Designing a minibinder against a MerR-type protein from Holzapfeliella floricola

A surface that mixes aliphatic side chains with charged ones asks a binder to cover the hydrocarbon without stranding polar groups away from water. The site on this target, an HTH merR-type domain-containing protein from Holzapfeliella floricola, poses that problem. Every structure and effect described here comes from computational prediction rather than measurement.

Target sequence: MDEIKQRKSQPLLKISIVMELTGLTARQIRYYEDQKLINVYRTKGKQRLYSLNQVDILLIIKQHLSDGFNIEDIRAYFDSQKRQKKAVNDKQARRLLFDEMMNNSPFGSSNQHY

Starting design: RRRRRRRDDDDDDDDDDDDDDDDDDDAPPYTKAVNRFNRRLFRMIKRAIGSGAANTPRGLRALIQRVMDKVVRFMEAWEAAQQ

Backbone model:
Amino acid sequence: MDEIKQRKSQPLLKISIVMELTGLTARQIRYYEDQKLINVYRTKGKQRLYSLNQVDILLIIKQHLSDGFNIEDIRAYFDSQKRQKKAVNDKQARRLLFDEMMNNSPFGSSNQHY
Amino acid sequence: RRRRRRRDDDDDDDDDDDDDDDDDDDAPPYTKAVNRFNRRLFRMIKRAIGSGAANTPRGLRALIQRVMDKVVRFMEAWEAAQQ
Repeated sequence: MDEIKQRKSQPLLKISIVMELTGLTARQIRYYEDQKLINVYRTKGKQRLYSLNQVDILLIIKQHLSDGFNIEDIRAYFDSQKRQKKAVNDKQARRLLFDEMMNNSPFGSSNQHY
Repeated sequence: RRRRRRRDDDDDDDDDDDDDDDDDDDAPPYTKAVNRFNRRLFRMIKRAIGSGAANTPRGLRALIQRVMDKVVRFMEAWEAAQQ
């Protein structure tokens, strides 16, 4: 649904939430921002706000680094995804990437949406 | 501000790094609502993690879905208040 997609793009989450959901440190998250792997919205008070889409991106980065890819490989992956996302619904691409990350876990007894 | 060992720029600080939260200053109403939403959301997440509910990939996925539901409800309530 278009409304859910737009809400997932809304920058609402503070970095502390992002850290808890991703397991990354603030330094790591800022590093990925500096590397242009995520875009971060800043409020008037200079608070960084993140969307759920960006949490998913950070989880993908974490998984790829764990798999032995470097930042350069990850950037190329996202650049390829950007071209396809422009031609394909963001909802579709985001769901697929998230499900793949969850499917790499031995704890995933059900890989379908719960 | 945190503990005594903290400077204004310690590397591994979570929300103190750029946290110049101006909840009561000239912040726009949306920013204030977002700050309050984040405080409530953070507490929910910490409880879920502390209970072990997010220790599995399935549990983490469920937690992220709960966060998504909260985001949707927050935006709906905000939009309704603008009408």

The 83-residue binder has a charged N-terminal tail and two helices. Its first helix meets target Leu12, Lys14, Ser16, Ile17, Glu20 and Leu21, while its second reaches Arg7, Lys8, Gln10, Leu12, Leu21, Leu52 and the target's C-terminal region. Each candidate makes swaps in the incumbent, the best binder so far.

With D20G and R58A, the predicted complex seems about as tightly bound as the starting one. Binder Asp20 only grazes target Gln47, and neither Arg58 nor the replacements hold a lasting contact, so there appears to be little to lose. The starting design remains the incumbent.

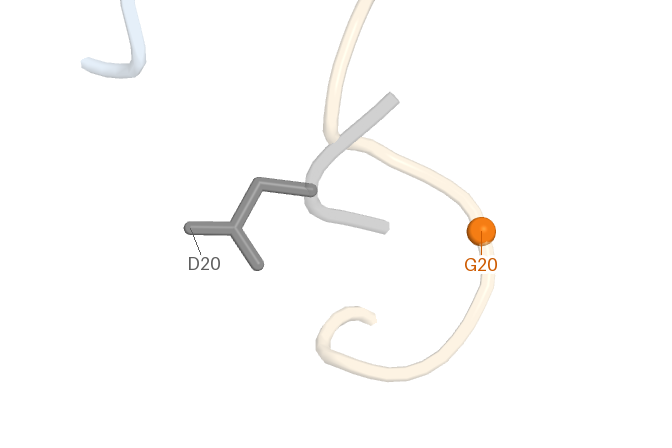
D20G, with the old binder laid onto the new pose, shows the old side chain in gray and the new in orange; target residues, blue in close-ups, are too distant to draw. These views use one predicted model apiece and draw its polar contacts as dashes; the description keeps to bonds found in a majority of the models.

For F42V, K46Y and V72D, predicted binding deteriorates sharply. In the incumbent, Phe42 covers target Ser16, Ile17 and Glu20, Lys46 forms a salt bridge with target Glu20, and Val72 rests against target Arg7. The candidate has no reliable pose. Losing the ring, the ion pair or the nonpolar contact could each contribute.

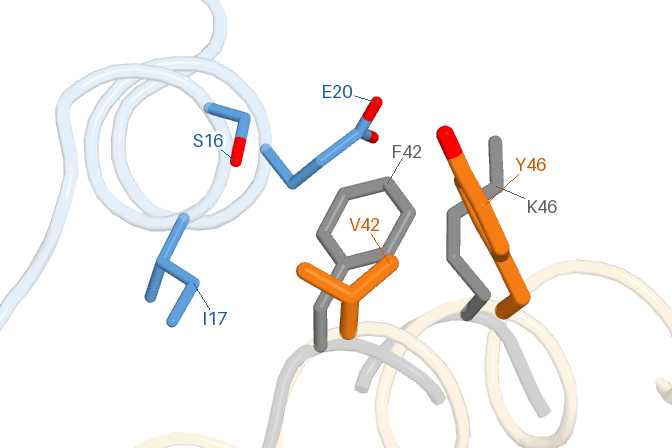
F42V and K46Y with target Ser16, Ile17 and Glu20.

The sequence containing L60N and R61K is predicted to bind more loosely. Both original residues lie against target Met102, whereas Asn60 only brushes target Leu21 and Lys61 finds no regular partner. Lost packing is a plausible cause, since an amide is a poor substitute for leucine's hydrocarbon.

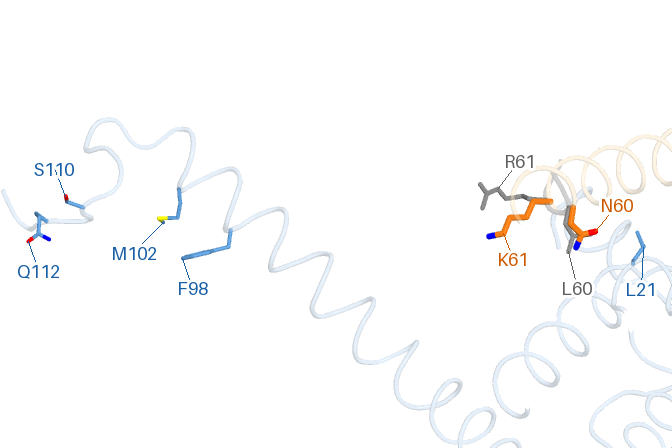
R61K and L60N with target Leu21, Phe98, Met102, Ser110 and Gln112.

R58Y and L63F appear to impair modelled binding severely. Binder position 58 stays free of lasting contacts, and Phe63 meets target Leu21 as Leu63 does. The binder shifts, bringing its Ile64 against Leu21 too. The ring may fit awkwardly, but the contacts do not explain so large a loss.

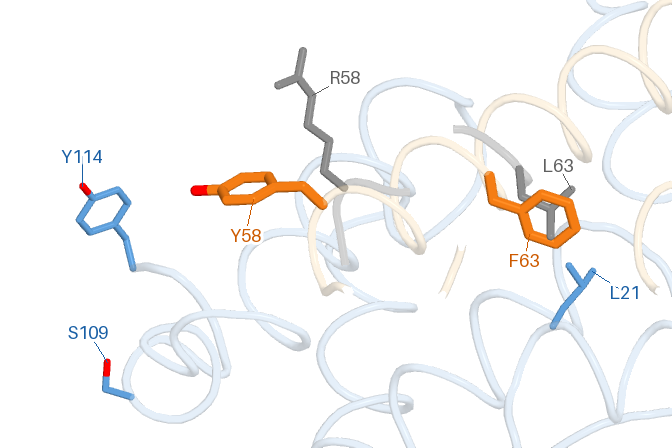
L63F and R58Y with target Leu21, Ser109 and Tyr114.

When D17Y and D18L are introduced, the computed complex is about as tight as before. The pose moves, but neither tail position engages the target before or after, which suggests that these negative charges are dispensable. The swaps are not kept.

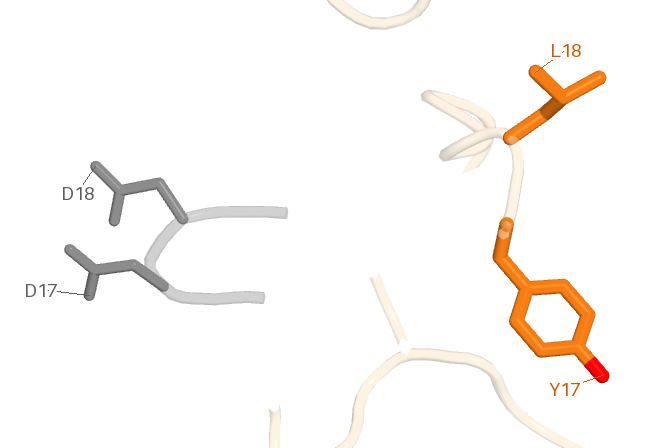
D18L and D17Y, with the old binder laid onto the new pose and no target residue near enough to draw.

With L41F and L60I, the predicted complex seems far more loosely bound. The incumbent's Leu41 sits on target Ile17 and its Leu60 on target Met102, while the candidate cannot be placed with confidence. Both swaps preserve hydrophobicity, so shape probably matters at one or both positions.

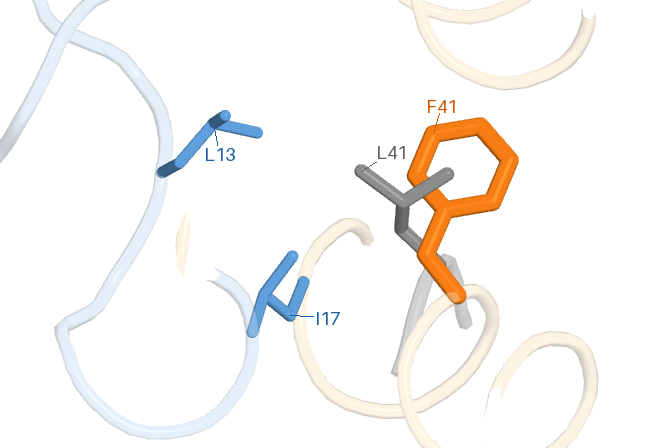
L41F with target Leu13 and Ile17.

For D15A, I64L and M75Q, predicted binding improves. Binder Leu64 settles against target Leu21 and Leu59, which Ile64 scarcely reaches. Binder Gln75 gives up methionine's contact with target Leu12 but still lies along Arg7 and Gln10, now hydrogen bonding to both, including the Arg7 backbone. Position 15 has no lasting contact either way.

In the adjusted pose, binder Phe37 gains target Leu12 and binder Ile45 leaves target Glu20. Closer nonpolar packing and an amide suited to polar neighbours may both help, though neither is tested alone. This candidate becomes the incumbent.

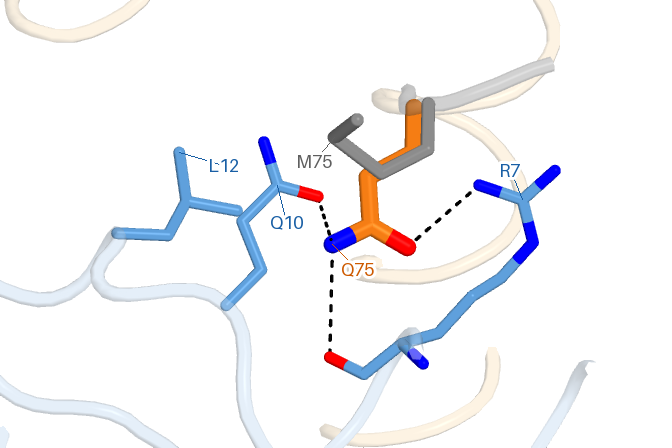
M75Q with target Arg7, Gln10 and Leu12.

The sequence containing F37M and Q75R is expected to bind more loosely than this new incumbent. Binder Met37 still touches target Leu12, but Arg75 keeps only the packing against target Gln10 and none of the hydrogen bonds. A positive charge near target Arg7 may be unwelcome. The binder also shifts, gaining a salt bridge from its Asp18 to target Arg30 while, among other changes, its Leu64 and Val71 leave target Leu59 and Leu52.

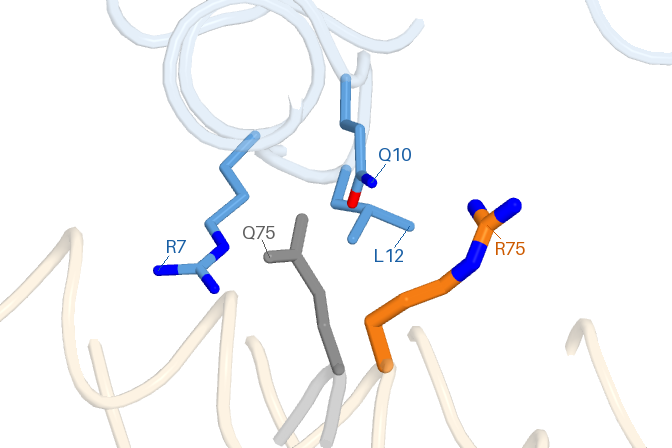
Q75R with target Arg7, Gln10 and Leu12.

Q65W and E79Y appear to impair predicted binding. Binder Trp65 reaches target Phe98 from a previously idle position, while Tyr79 lies against target Arg7 in place of a salt bridge, and the pose moves. Added aromatic contact is evidently no guarantee of a gain, but the contacts do not show which swap is responsible.

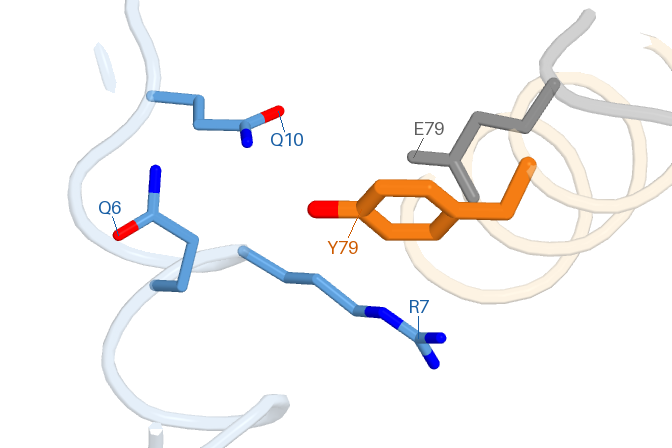
E79Y with target Gln6, Arg7 and Gln10.

When V67F, E76R and E79Y are introduced, the modelled complex is much weaker. Binder Val67 touches target Leu21, whereas Phe67 also spreads onto Leu13, Leu52 and Met101. Meanwhile the binder's Leu63 and Leu64 lose their packing, suggesting that the ring props the helix away. Binder Arg76 puts a like charge beside target Arg7, and Tyr79 trades the Arg7 salt bridge for contact with target Gln6. These effects cannot be separated.

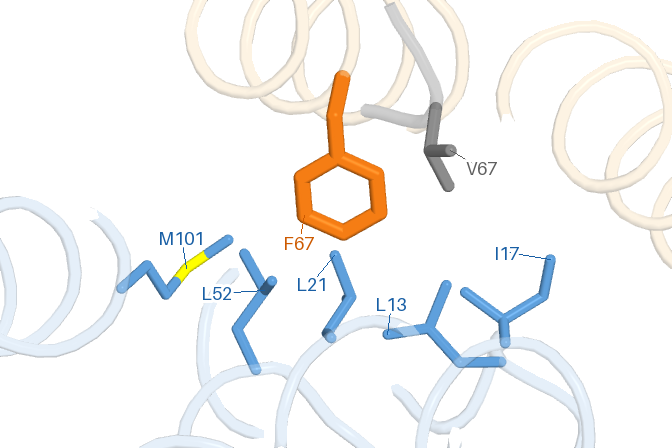
V67F with target Leu13, Ile17, Leu21, Leu52 and Met101.

With M68L and V71I, the predicted complex seems more tightly bound. Binder Leu68 keeps target Lys8 and Leu52 while releasing Ile4. Binder Ile71, one carbon larger than valine, adds target Leu13 to its contacts with Leu12 and Leu52. A snugger aliphatic fit may outweigh what the shifted pose gives up, namely binder Leu64's contact with target Leu59 and binder Gln75's bond to the target Arg7 backbone. Both swaps pass into the new incumbent.

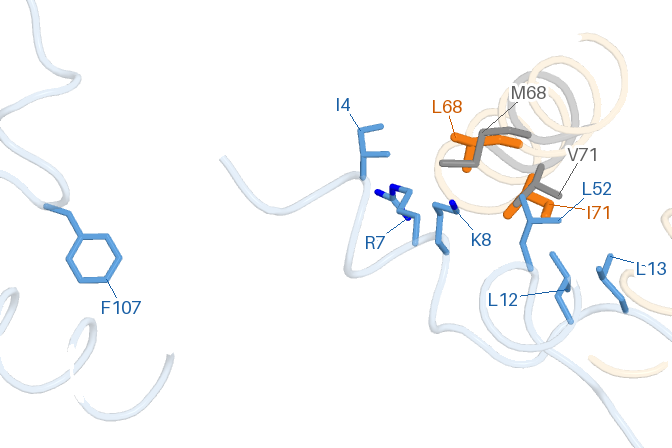
V71I and M68L with target Ile4, Arg7, Lys8, Leu12, Leu13, Leu52 and Phe107.

For D14E, K46R and E79R, predicted binding persists essentially unchanged. Position 14 loses a glancing contact with target Arg27, and binder Arg46 leans on target Glu20 as lysine does. Binder Arg79 replaces the salt bridge to target Arg7 with a like charge, but the binder shifts and its Glu76 takes over the pairing, which may compensate. The incumbent stays.

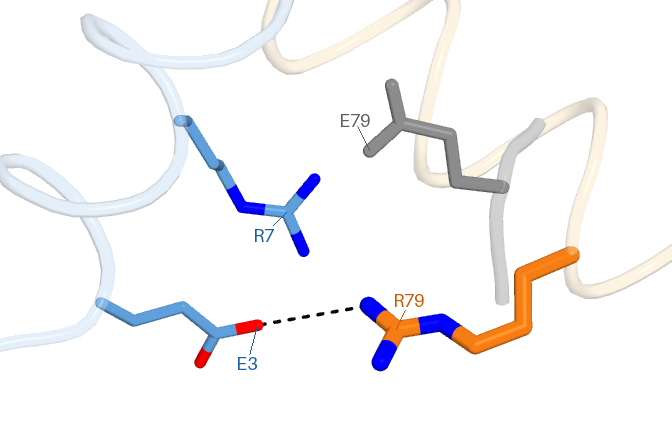
E79R with target Glu3 and Arg7, the old binder laid onto the new pose.

The sequence containing D17Y, N38Y and I71M is predicted to bind far more loosely. No trustworthy pose emerges. The incumbent's Asn38 hydrogen bonds to the backbone of target Leu12 and Lys14, an arrangement tyrosine is unlikely to reproduce, and flexible methionine may fill Ile71's place less well. D17Y is tolerated in an earlier candidate, so suspicion falls on the other two swaps.

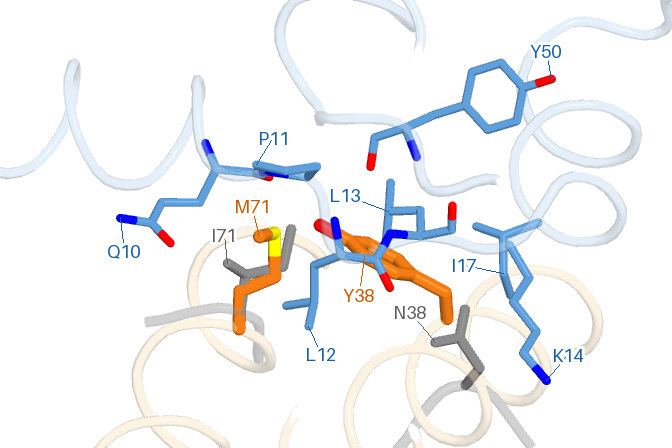
N38Y and I71M, laid onto the earlier design's pose, with target Gln10, Pro11, Leu12, Leu13, Lys14, Ile17 and Tyr50.

D14Y and D18Q appear to have little effect on computed binding. The binder's aspartates only skim target Arg27 and Arg48. Afterwards, Tyr14 rests on target Ala26, Gln18 has no steady partner, and binder Gln75 slips off target Gln10. These peripheral changes seem minor, and the swaps are not kept.

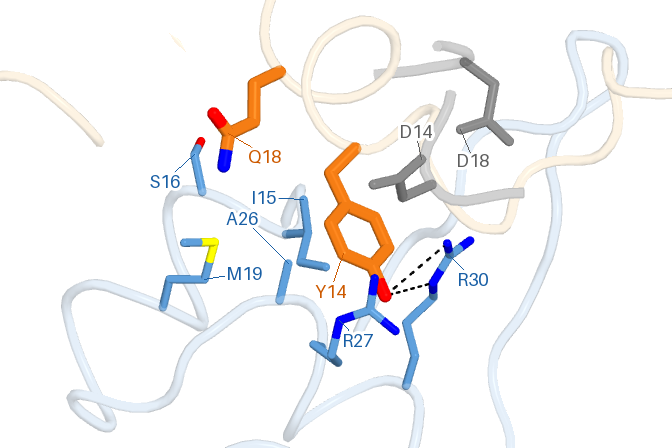
D14Y and D18Q with target Ile15, Ser16, Met19, Ala26, Arg27 and Arg30, the old binder laid onto the new pose.

When D16E and E76D are introduced, the predicted complex is about as tight as the incumbent's. Binder position 16 remains unengaged. Asp76 forms a salt bridge with target Arg7, which Glu76 hardly reaches, while binder Glu79 loses its own. One ion pair apparently substitutes for another, and the incumbent stands.

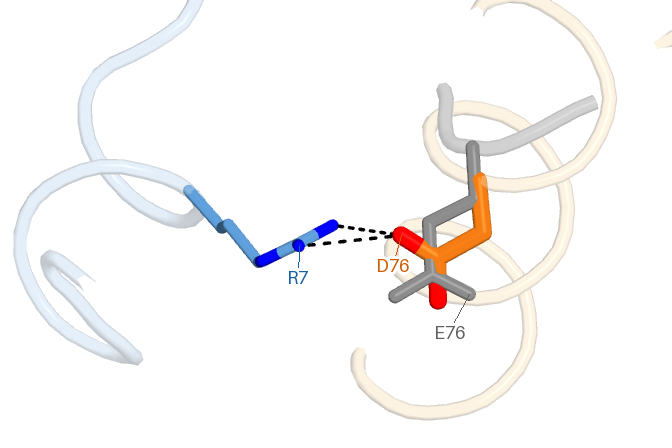
E76D with target Arg7.

With D16E and E79I, the modelled complex seems about as tightly bound. Binder Glu16 now brushes the target's Arg42 and Lys46, binder Gln75 leaves target Gln10, and Ile79 makes no lasting contact. The salt bridge from position 79 to target Arg7 therefore looks expendable. Neither swap is carried forward.

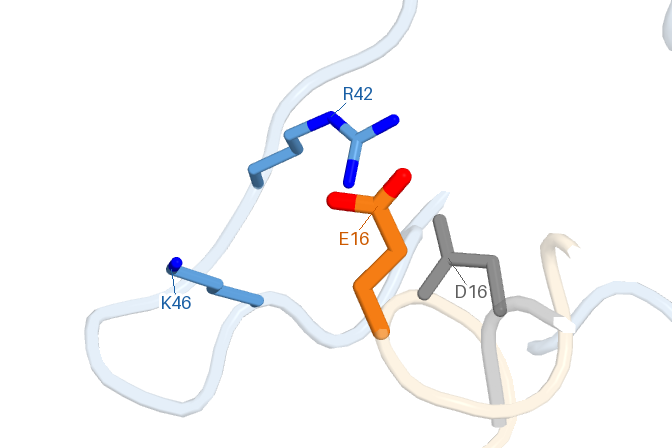
D16E with target Arg42 and Lys46, the old binder laid onto the new pose.

For Y30T and L41Y, predicted binding deteriorates greatly. Binder Thr30 loses tyrosine's faint contact with target Pro11 and Leu12. Tyr41 hardly meets target Ile17, against which leucine packs, and the shifted binder brings its Asn38 there instead. Both candidates with a ring at position 41 fare badly, suggesting limited room, although each carries another swap.

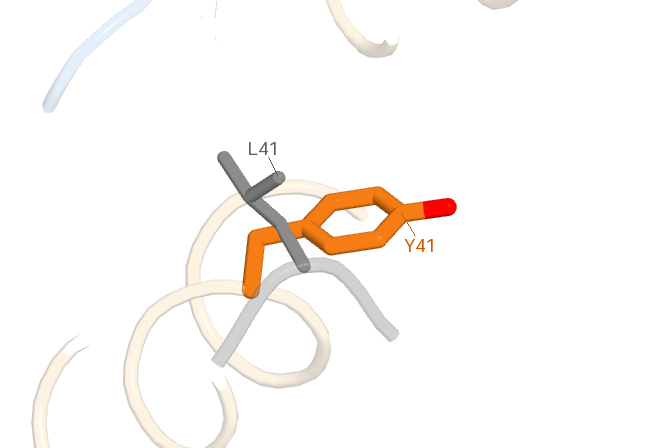
L41Y, with the old binder laid onto the new pose and no target residue near enough to draw.

The sequence containing D25P and K46R is expected to bind with roughly unchanged tightness. The pose moves, but binder position 25 stays unengaged and Arg46 again lies against target Glu20. Either long, basic side chain seems to suit that acidic neighbour. The incumbent is retained.

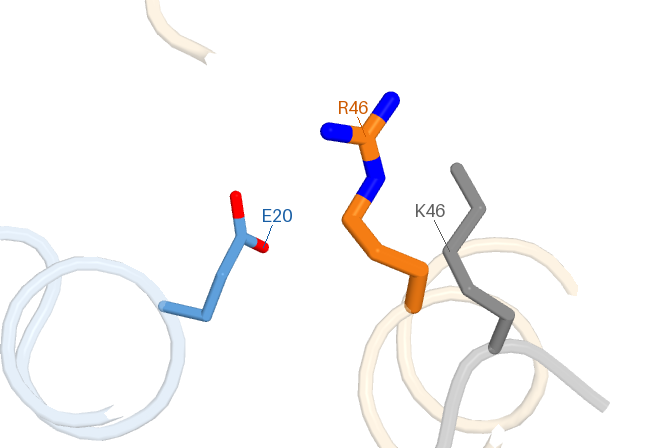
K46R with target Glu20, the old binder laid onto the new pose.

The best design overall carries D15A, I64L, M68L, V71I and M75Q. It is predicted to bind more tightly than the start, and its interface is modelled with confidence.

Final sequence: RRRRRRRDDDDDDDADDDDDDDDDDDAPPYTKAVNRFNRRLFRMIKRAIGSGAANTPRGLRALLQRVLDKIVRFQEAWEAAQQ

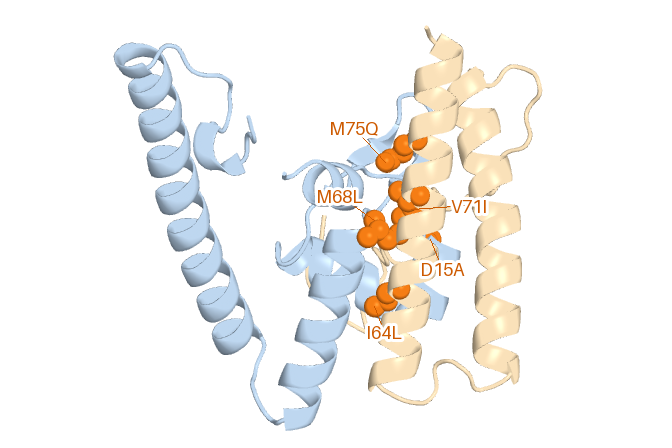
The whole final complex, with the target pale blue, the binder pale orange and side chains that differ from the start as orange spheres.

The predictions favor a closely fitted hydrophobic face over target Leu12, Leu13, Ile17, Leu21 and Leu52. The binder supplies it with aliphatic Leu41, Ile45, Leu63, Leu64, Val67, Leu68 and Ile71, alongside its original rings at 37, 42 and 74, while its Leu60 ends up against target Leu59. They also favor amides where the target offers hydrogen bonds: Asn38 for the backbone of target Leu12 and Lys14, and Gln75 beside target Arg7 and Gln10. Lysine or arginine serves at binder position 46.

An acid at binder position 76 or 79 can pair with target Arg7 but appears optional, and the tail tolerates varied swaps. The changes to avoid are new aromatic rings at 38, 41, 63 or 67, shrinking Phe42, polar residues at 60 or 72, and arginine at 75. Each is tried only alongside other swaps, so these cautions remain inferences.